# Fitting a nanobody to a PAS domain

A loop aspartate stood out on the target, a PAS domain-containing protein from a Candidatus Lokiarchaeota archaeon: the starting nanobody's framework and CDR3 both converged on it. All structures and binding changes here came from computer predictions of each variant's interface, and none was measured.

Target sequence: MGKNNINIEFFRGIIESIPAEIVIIDNNHKILLANKFAREKYSNSSPQLREGNSIFACHKNEKSHQIIQNAYDEIKKGKDRVYIYNSDETGKPAYLIAVRDSERNILGYYEWFE

Starting nanobody: QVQLQESGGGLVQAGGSLRLSCTYSGQISSIYAVGWFRQAPGKERETVATINYGGTYTQYADAVKGRFTISRDNAKDTVYLEMNSLKPEDTAVYYCASFEGFPLANGDKNWGQGTQVTVSS

Modelled complex:
Amino acid sequence: MGKNNINIEFFRGIIESIPAEIVIIDNNHKILLANKFAREKYSNSSPQLREGNSIFACHKNEKSHQIIQNAYDEIKKGKDRVYIYNSDETGKPAYLIAVRDSERNILGYYEWFE
Amino acid sequence: QVQLQESGGGLVQAGGSLRLSCTYSGQISSIYAVGWFRQAPGKERETVATINYGGTYTQYADAVKGRFTISRDNAKDTVYLEMNSLKPEDTAVYYCASFEGFPLANGDKNWGQGTQVTVSS
């Protein structure tokens, strides 16, 4: 296998195979992808995880919307990892993680659970 | 809206076993997970165990790993907590809760009324 084995399909395969939930969000707060683990974990709610859906579509989560927006504002100020809350599912911290290009432009973000 | 009702609490001797049940109803298509939480007097409520709706993923607090087992029976809309090797430190009001929404919310939760578990020496 040559250097062309590292292409967009290979990167999608890496993300798909990670044994943790990964939901990548763009700068308009819309879902870019949800990996296999996330789709299986949230299978009862899978349609909400489709590409292009707003993460704010669940209106009764207004408090969580503000927490995410505040963390995104910190990402815009230059932070790569912002604590947001302790997950009630795990009892452990959750973070918003910036996705940046090599010039440090924000491409999006995702939530990470310890 | 989801309604939850716990049952199965009571008084048990240390080393004993108890099974809690949580039956849920209402808009259950919005639930992505159900969890058990507990609150001892003077302490904050803490996560005990969670299970996703599909039953493929479970989480346990470190203090209960190996002793407690969460399971579900979606045909009965019920989640169970099997508690074995109980210790006095497990004494608390146990609550079940449903998690609604999706990944970025920490979840809106609907709570049951709680069931008392008392472990005596």
């Amino acid at each position: 296998m040559g250097k062309n084995n590292i292409n967009i399909e290979f990167f999608r395969g890496i993300i798909e195979s990670i044994p943790a939930e990964i939901v990548i969000i763009d700068n308009n707060h819309k879902i870019l992808l949800a990996n296999k683990f996330a789709r299986e974990k949230y299978s009862n709610s899978s349609p909400q995880l489709r590409e292009g859906n707003s993460i704010f579509a669940c209106h009764k989560n207004e408090k969580s919307h503000q927490i995410i927006q505040n963390a995104y504002d910190e990402i815009k100020k230059g932070k790569d990892r912002v604590y947001i809350y302790n997950s009630d599912e795990t009892g452990k911290p959750a973070y918003l993680i910036a996705v940046r290009d090599s010039e440090r432009n924000i491409l999006g973000y995702y939530e990470w659970f310890e | 809206q989801v309604q939850l009702q716990e049952s199965g609490g009571g008084l048990v001797q240390a080393g004993g076993s108890l099974r809690l049940s949580c039956t849920y109803s209402g808009q259950i298509s919005s639930i992505y997970a159900v969890g058990w939480f507990r609150q001892a007097p003077g302490k904050e409520r803490e996560t005990v165990a969670t299970i996703n709706y599909g039953g493929t993923y479970t989480q346990y607090a470190d203090a209960v790993k190996g002793r407690f087992t969460i399971s579900r029976d979606n045909a009965k809309d019920t989640v169970y907590l099997e508690m074995n090797s109980l210790k006095p430190e497990d004494t608390a009001v146990y609550y079940c809760a449903s998690f609604e929404g999706f990944p970025l919310a920490n979840g809106d939760k609907n709570w049951g009324q709680g069931t008392q578990v008392t472990v005596s020496s």

Numbering runs sequentially along each chain rather than following an antibody scheme. That aspartate, target Asp88, formed a salt bridge with binder Lys109. CDR1 and CDR2 met the target helix spanning Phe37 to Asn44, while the CDR3 tip lay against a hydrophobic patch including target Val23, Ile25 and Ile55.

Each step modified the template, meaning the best design so far. Residues belong to the binder unless marked as the target's.

## The CDR3 loop and its surroundings

Step 1 tried Y32F+A105L, and all told the variant was predicted to bind more weakly. Phe32 still rested against target Tyr42, and Leu105 added contact with target His59 and Ile68, but Pro103 left target Leu49. Either the missing hydroxyl or the added bulk could have been responsible.

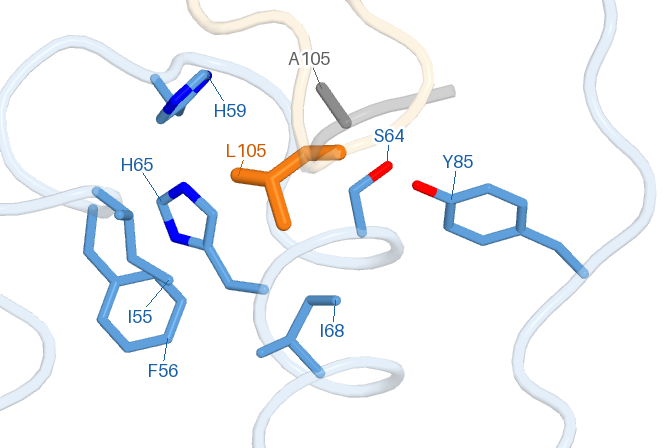
A105L is shown with the old side chain gray, the new one orange, and target residues including His59, Ser64 and Ile68 blue. Each close-up shows one of several predicted models, with close polar atoms joined by dashes; the text goes by what most predictions agree on, which may be fewer bonds.

Carrying S29L+P103Y+L104R+A105Y in step 2, the binder was expected to attach far less firmly. It could not be placed reliably, leaving its new contacts unknown. Pro103 and Leu104 had faced mostly hydrophobic side chains, so bulk and charge there were plausible suspects.

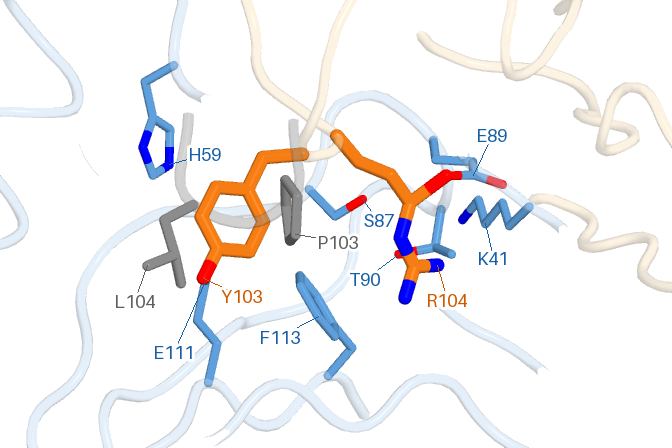
P103Y+L104R is shown with target His59, Glu89 and Glu111.

Per the model, binding after Y57L+D108E in step 3 stayed about level, so the template was unchanged. Leu57 covered target Phe37 and Lys41 as tyrosine had. The longer Glu108 hydrogen-bonded to target Ser64 and the backbone of target Lys60 and Asn61, without a net benefit for the pair.

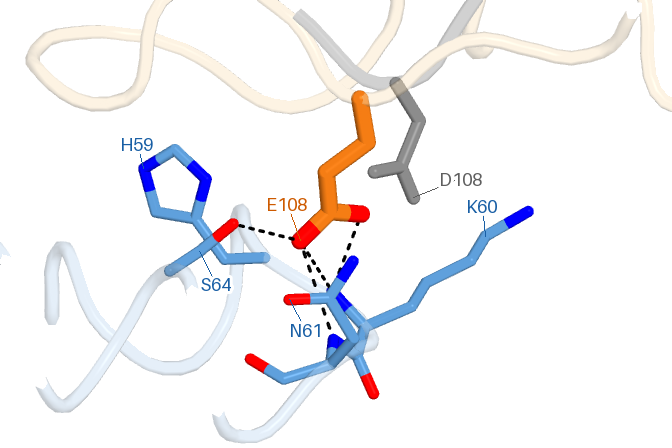
D108E is shown with target Lys60, Asn61 and Ser64.

Step 4's Y53W+D108P variant was predicted to bind far more weakly overall. Tyr53 had leaned on target Asn44 and Asp108 had grazed target Lys60 and Asn61, but no trustworthy complex emerged for comparison. Proline may have restricted the CDR3 backbone unfavorably.

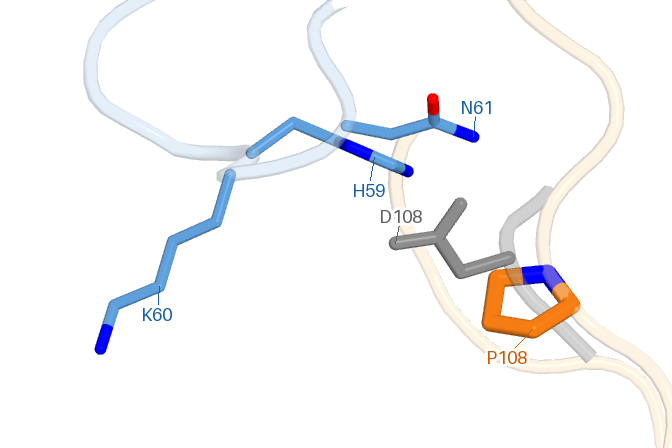
D108P is shown with target His59, Lys60 and Asn61.

With S29R+L104V in step 5, the binder was expected to hold about as firmly, and neither swap was kept. Arg29 preserved a backbone hydrogen bond to target Asn44, which needs no particular side chain. The shorter Val104 kept target Ile68 but traded target Ile25 and Glu111 for His59.

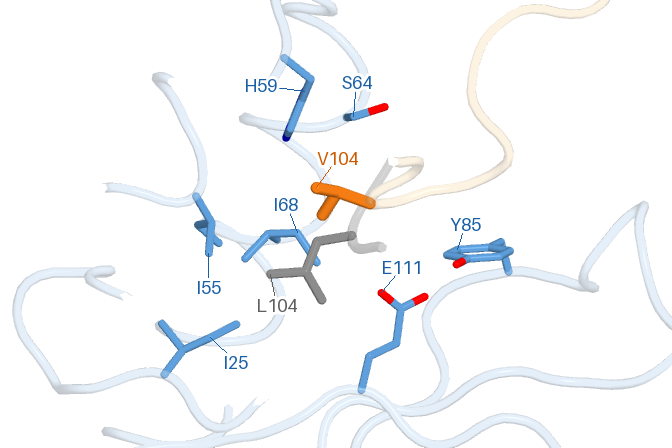
L104V is shown with target Ile25, His59 and Ile68.

## The helix face and the acidic loop

Modelled binding after A33L+Y53H in step 6 moved upward, making this the template. Ala33 had lacked a steady partner, whereas Leu33 reached target Glu89, and His53 stayed against target Asn44. Hydrogen bonds appeared from Thr47 and Thr50 to target Glu89, and from Asn52 to the target Glu40 backbone, though some contacts with target Asp88 went. Leucine may have filled a gap, but it was not tested alone.

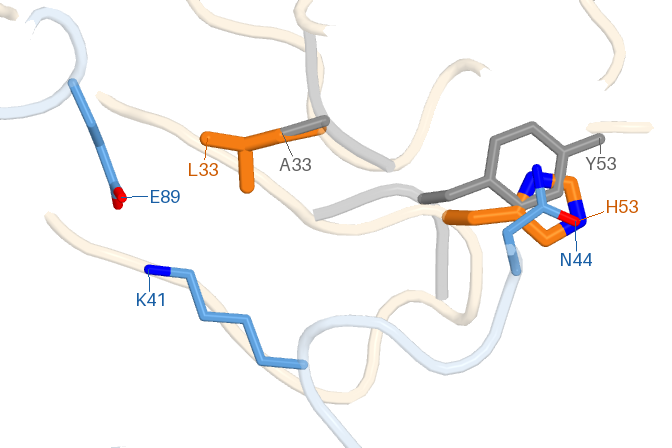
A33L+Y53H is shown with target Lys41, Asn44 and Glu89.

Step 7 introduced N52D+F102L, which on balance was predicted to bind more weakly. Asn52 had hydrogen-bonded to the backbone of target Glu40 and Lys41. Aspartate, lacking the amide donor, made no lasting contact. Leu102 left target Ile31, Leu49 and Ile55 for His59.

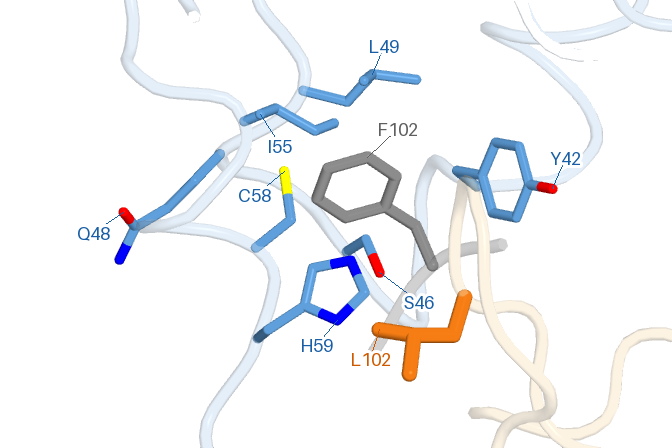
F102L is shown with target Leu49, Ile55 and His59.

Carrying Y57W+N106Q in step 8, the binder was expected to attach less firmly. Trp57 kept target Phe37 but lost target Lys41 and the tyrosine's hydrogen bond to target Glu89. Gln106 retained its bonds to the target backbone but lost the one to the target Asp88 side chain. Both larger residues seemed to fit the acidic loop less closely.

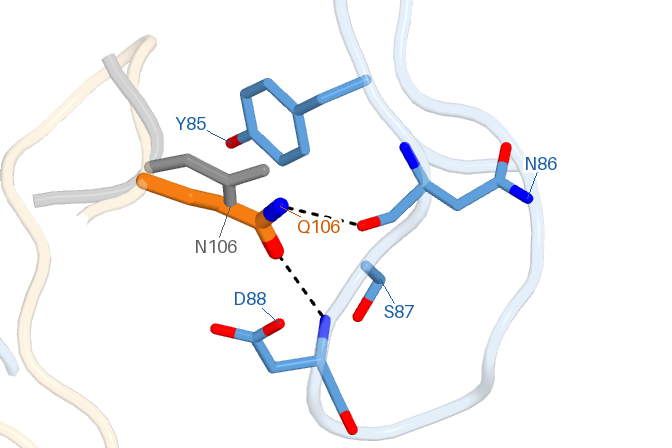
N106Q is shown with target Tyr85, Asn86 and Asp88.

## The hydrophobic patch and its flanks

Computed binding after Q59T+G101I+P103Y+K109R in step 9 moved sharply downward. Thr59 and Ile101 made little or no contact, and Arg109 preserved the salt bridge to target Asp88. Where Pro103 had touched target Tyr42, Tyr103 reached target Val23, Ile25 and Glu111. The binder shifted and lost CDR1 contacts with the helix, possibly to accommodate that ring.

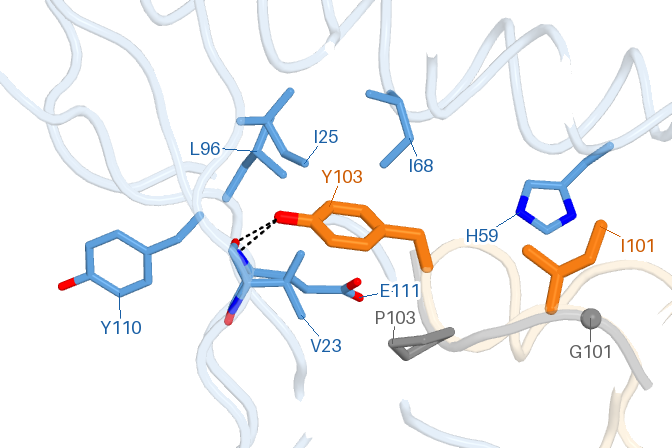
G101I+P103Y is shown with target Val23, Ile25 and Glu111.

All told, step 10's N52S+F99L variant was predicted to bind much more weakly. Ser52 lost the hydrogen bonds to the target helix, and Leu99 kept target Asp88 but not Glu89. Both replacements were perhaps too small to reach the old partners.

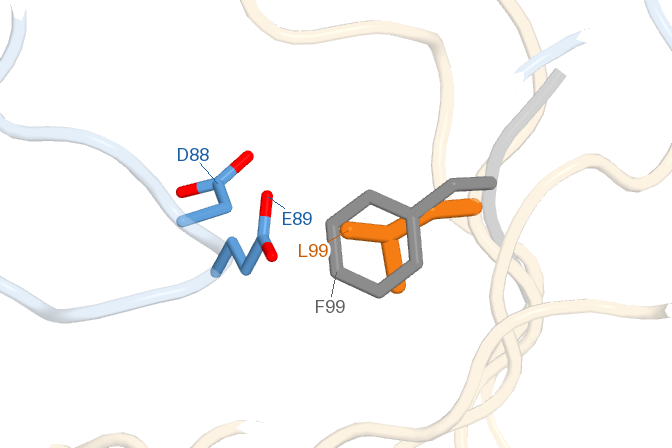
F99L is shown with target Asp88 and Glu89.

With F99M+F102P in step 11, a looser hold was expected. Met99 only brushed target Asp88, suggesting that a flat ring suited the acidic loop better. Pro102 exchanged phenylalanine's hydrophobic partners for target Cys58 and His59.

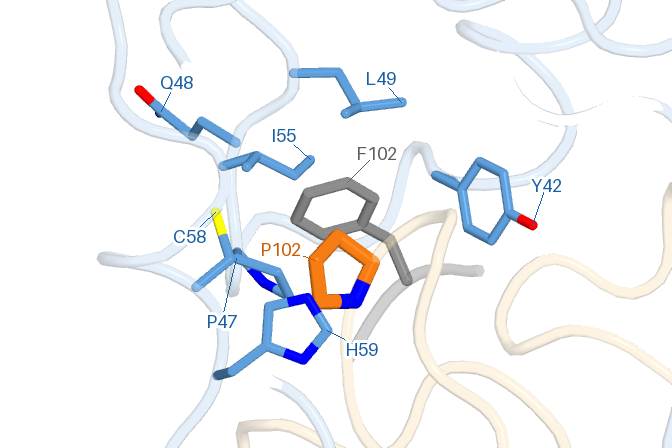
F102P is shown with target Leu49, Cys58 and His59.

Per the model, binding after N52Y+A105R in step 12 fell steeply. Tyr52 touched target Phe37, Lys41 and Glu89 but lacked asparagine's bonds to the helix backbone. Arg105 lay against target Asn61 and lost the backbone bond to target Ser64. The new contacts apparently could not replace those hydrogen bonds.

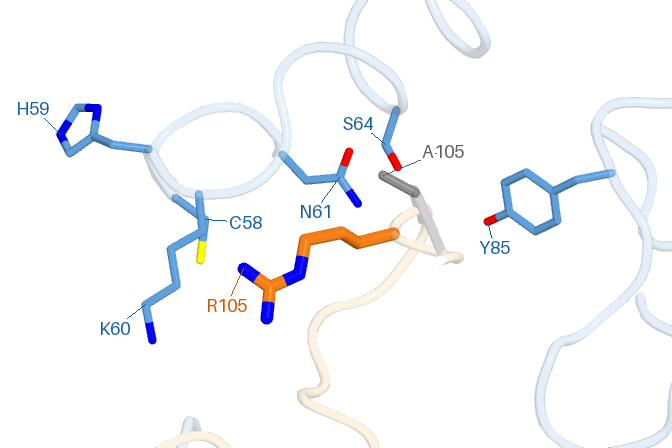
A105R is shown with target Asn61, Ser64 and Tyr85.

Step 13's L33I+Y57L variant was predicted to bind far more weakly. Ile33 scarcely reached target Glu89, and Leu57 kept target Lys41 while losing target Phe37 and Glu89. Y57L had been part of a neutral pair in step 3, hinting that isoleucine's branching near the backbone mattered, although the template had changed since.

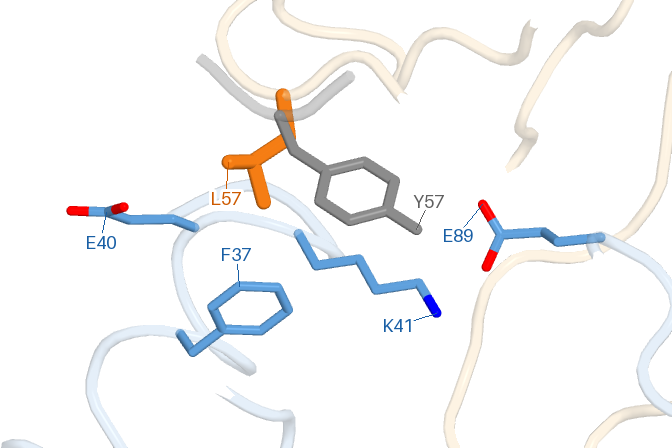
Y57L is shown with target Phe37, Lys41 and Glu89.

## Along CDR3, between target His59 and Tyr85

Carrying G107P+D108E in step 14, the binder was expected to attach more firmly, and it became the template. Pro107 sat lightly by target Asn61 and Tyr85, and Glu108 settled against target Asn61, which aspartate had only skimmed. The backbones of Gly101 and Phe102 gained hydrogen bonds to target Ser45 and Gln48, respectively. Replacing flexible glycine may have steadied the loop, though the credit belonged to the pair.

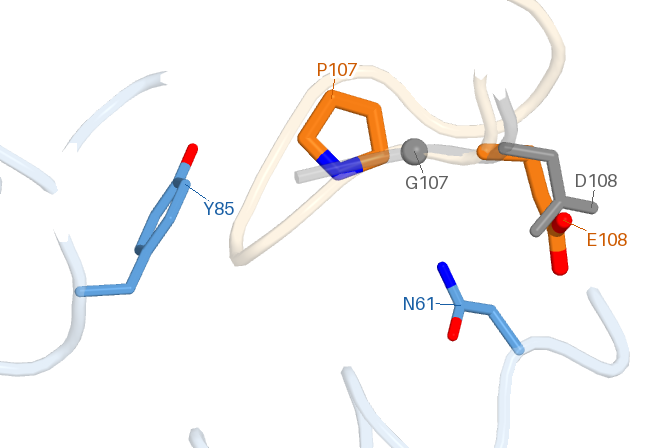
G107P+D108E is shown with target Asn61 and Tyr85.

Modelled binding after I31T+F99L+P103F+N106D in step 15 dropped a long way. Phe103 reached deep among target Val23, Ile25, Leu96 and Tyr109, but the binder shifted, parting Tyr32 from target Tyr42 and Leu33 from target Glu89. Thr31 left target Asn44 and Asp106 left target Tyr85, while Leu99 stayed on the acidic loop. Filling the patch seemingly came at the flanks' expense.

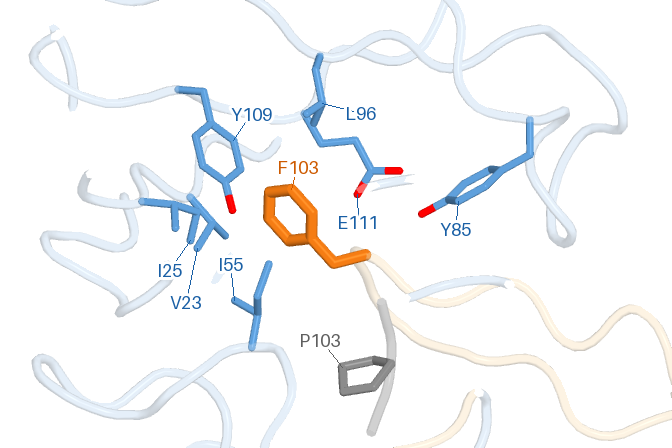
P103F is shown with target Val23, Leu96 and Tyr109, the old binder overlaid on the new pose.

Overall, step 16's F99V+L104V variant was predicted to bind much more weakly. Val99 nearly lost the acidic loop, and Val104 retreated from target Val23 and Glu111 to His59 and Ser64. With L104V tolerated in step 5's pair, the missing ring at 99 was the likelier cause.

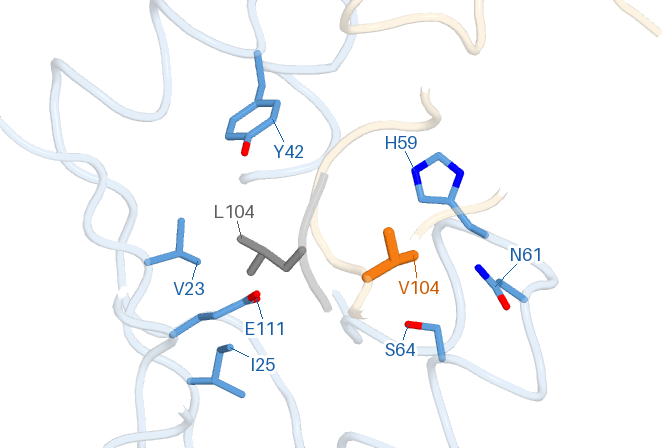
L104V is shown with target Val23, His59, Ser64 and Glu111.

Given H53W+F102G in step 17, the binder was expected to hold less firmly. Trp53 stayed against target Asn44, but Gly102 gave up the ring's contacts with target Leu49 and Ile55 for little in return. The pose moved, and Leu104 and Ala105 lost their backbone bonds to target Ser64.

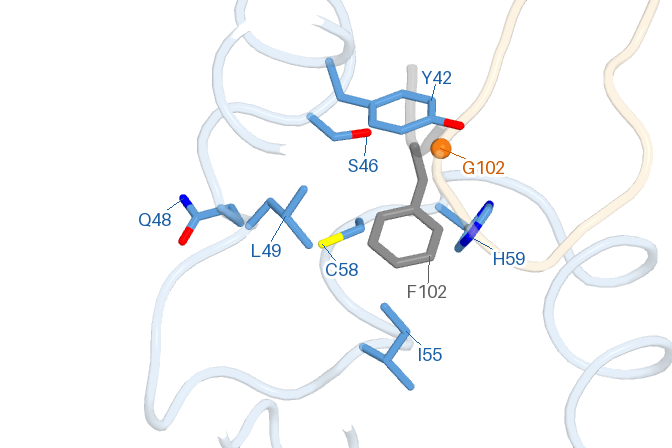
F102G is shown with target Leu49, Ile55 and His59.

Per the model, binding after H53W+Y57L+F102G+N106E in step 18 moved upward, and all four swaps were kept. Trp53 again met target Asn44, Leu57 added target Glu40, and Glu106 stayed against target Tyr85 without the former backbone bonds. In the shifted pose, the Gly102 backbone hydrogen-bonded to target His59, and Leu104 nestled among target Val23, Ile55, Ile68, Leu96 and Tyr109. Adding Y57L+N106E thus reversed step 17's result, perhaps by helping the more flexible tip reseat, though the contacts did not show how.

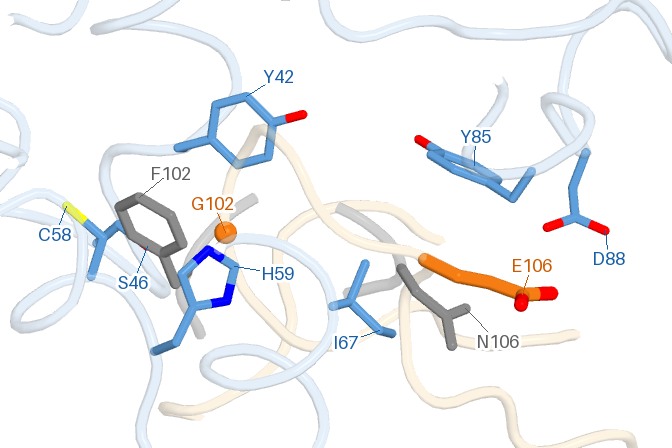
F102G+N106E is shown with target His59, Ile67 and Tyr85.

## The whole interface

Step 18 gave the best design, predicted to bind far more strongly than the starting nanobody. It carried A33L+Y53W+Y57L+F102G+N106E+G107P+D108E.

Final sequence: QVQLQESGGGLVQAGGSLRLSCTYSGQISSIYLVGWFRQAPGKERETVATINWGGTLTQYADAVKGRFTISRDNAKDTVYLEMNSLKPEDTAVYYCASFEGGPLAEPEKNWGQGTQVTVSS

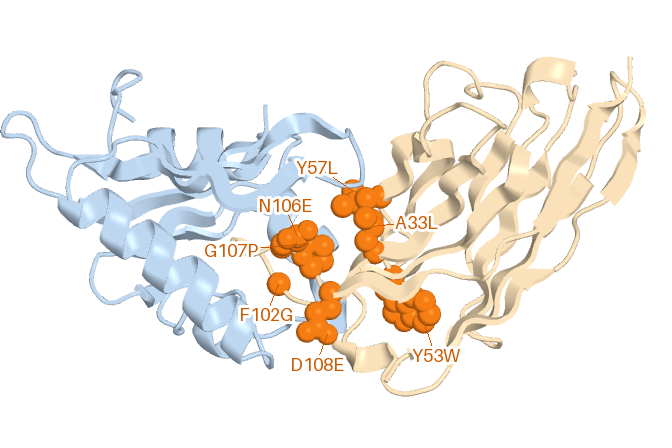
The final complex is shown with the target pale blue, the binder pale orange, and side chains that differ from the start as orange spheres.

The predictions favored a binder that held the helix, acidic loop and hydrophobic patch together. At the helix, that meant CDR1 backbone bonds to target Asn44, Tyr32 against target Tyr42, an aromatic ring at 53 and the amide of Asn52. At target Asp88 and Glu89, it meant Leu33, the hydroxyls of Thr47 and Thr50, the Phe99 ring and a positive charge at 109. In the patch, it meant compact Pro103, aliphatic Leu104 and small Ala105, followed along the loop by Pro107 and Glu108. Glycine at 102 was favored only when Leu57 and Glu106 came with it.

The predictions argued against replacing Asn52 or Phe99, or enlarging positions 103 or 105. Every such variant fared worse, although always with other swaps present, and extra contacts at the CDR3 tip were no guarantee of stronger predicted binding.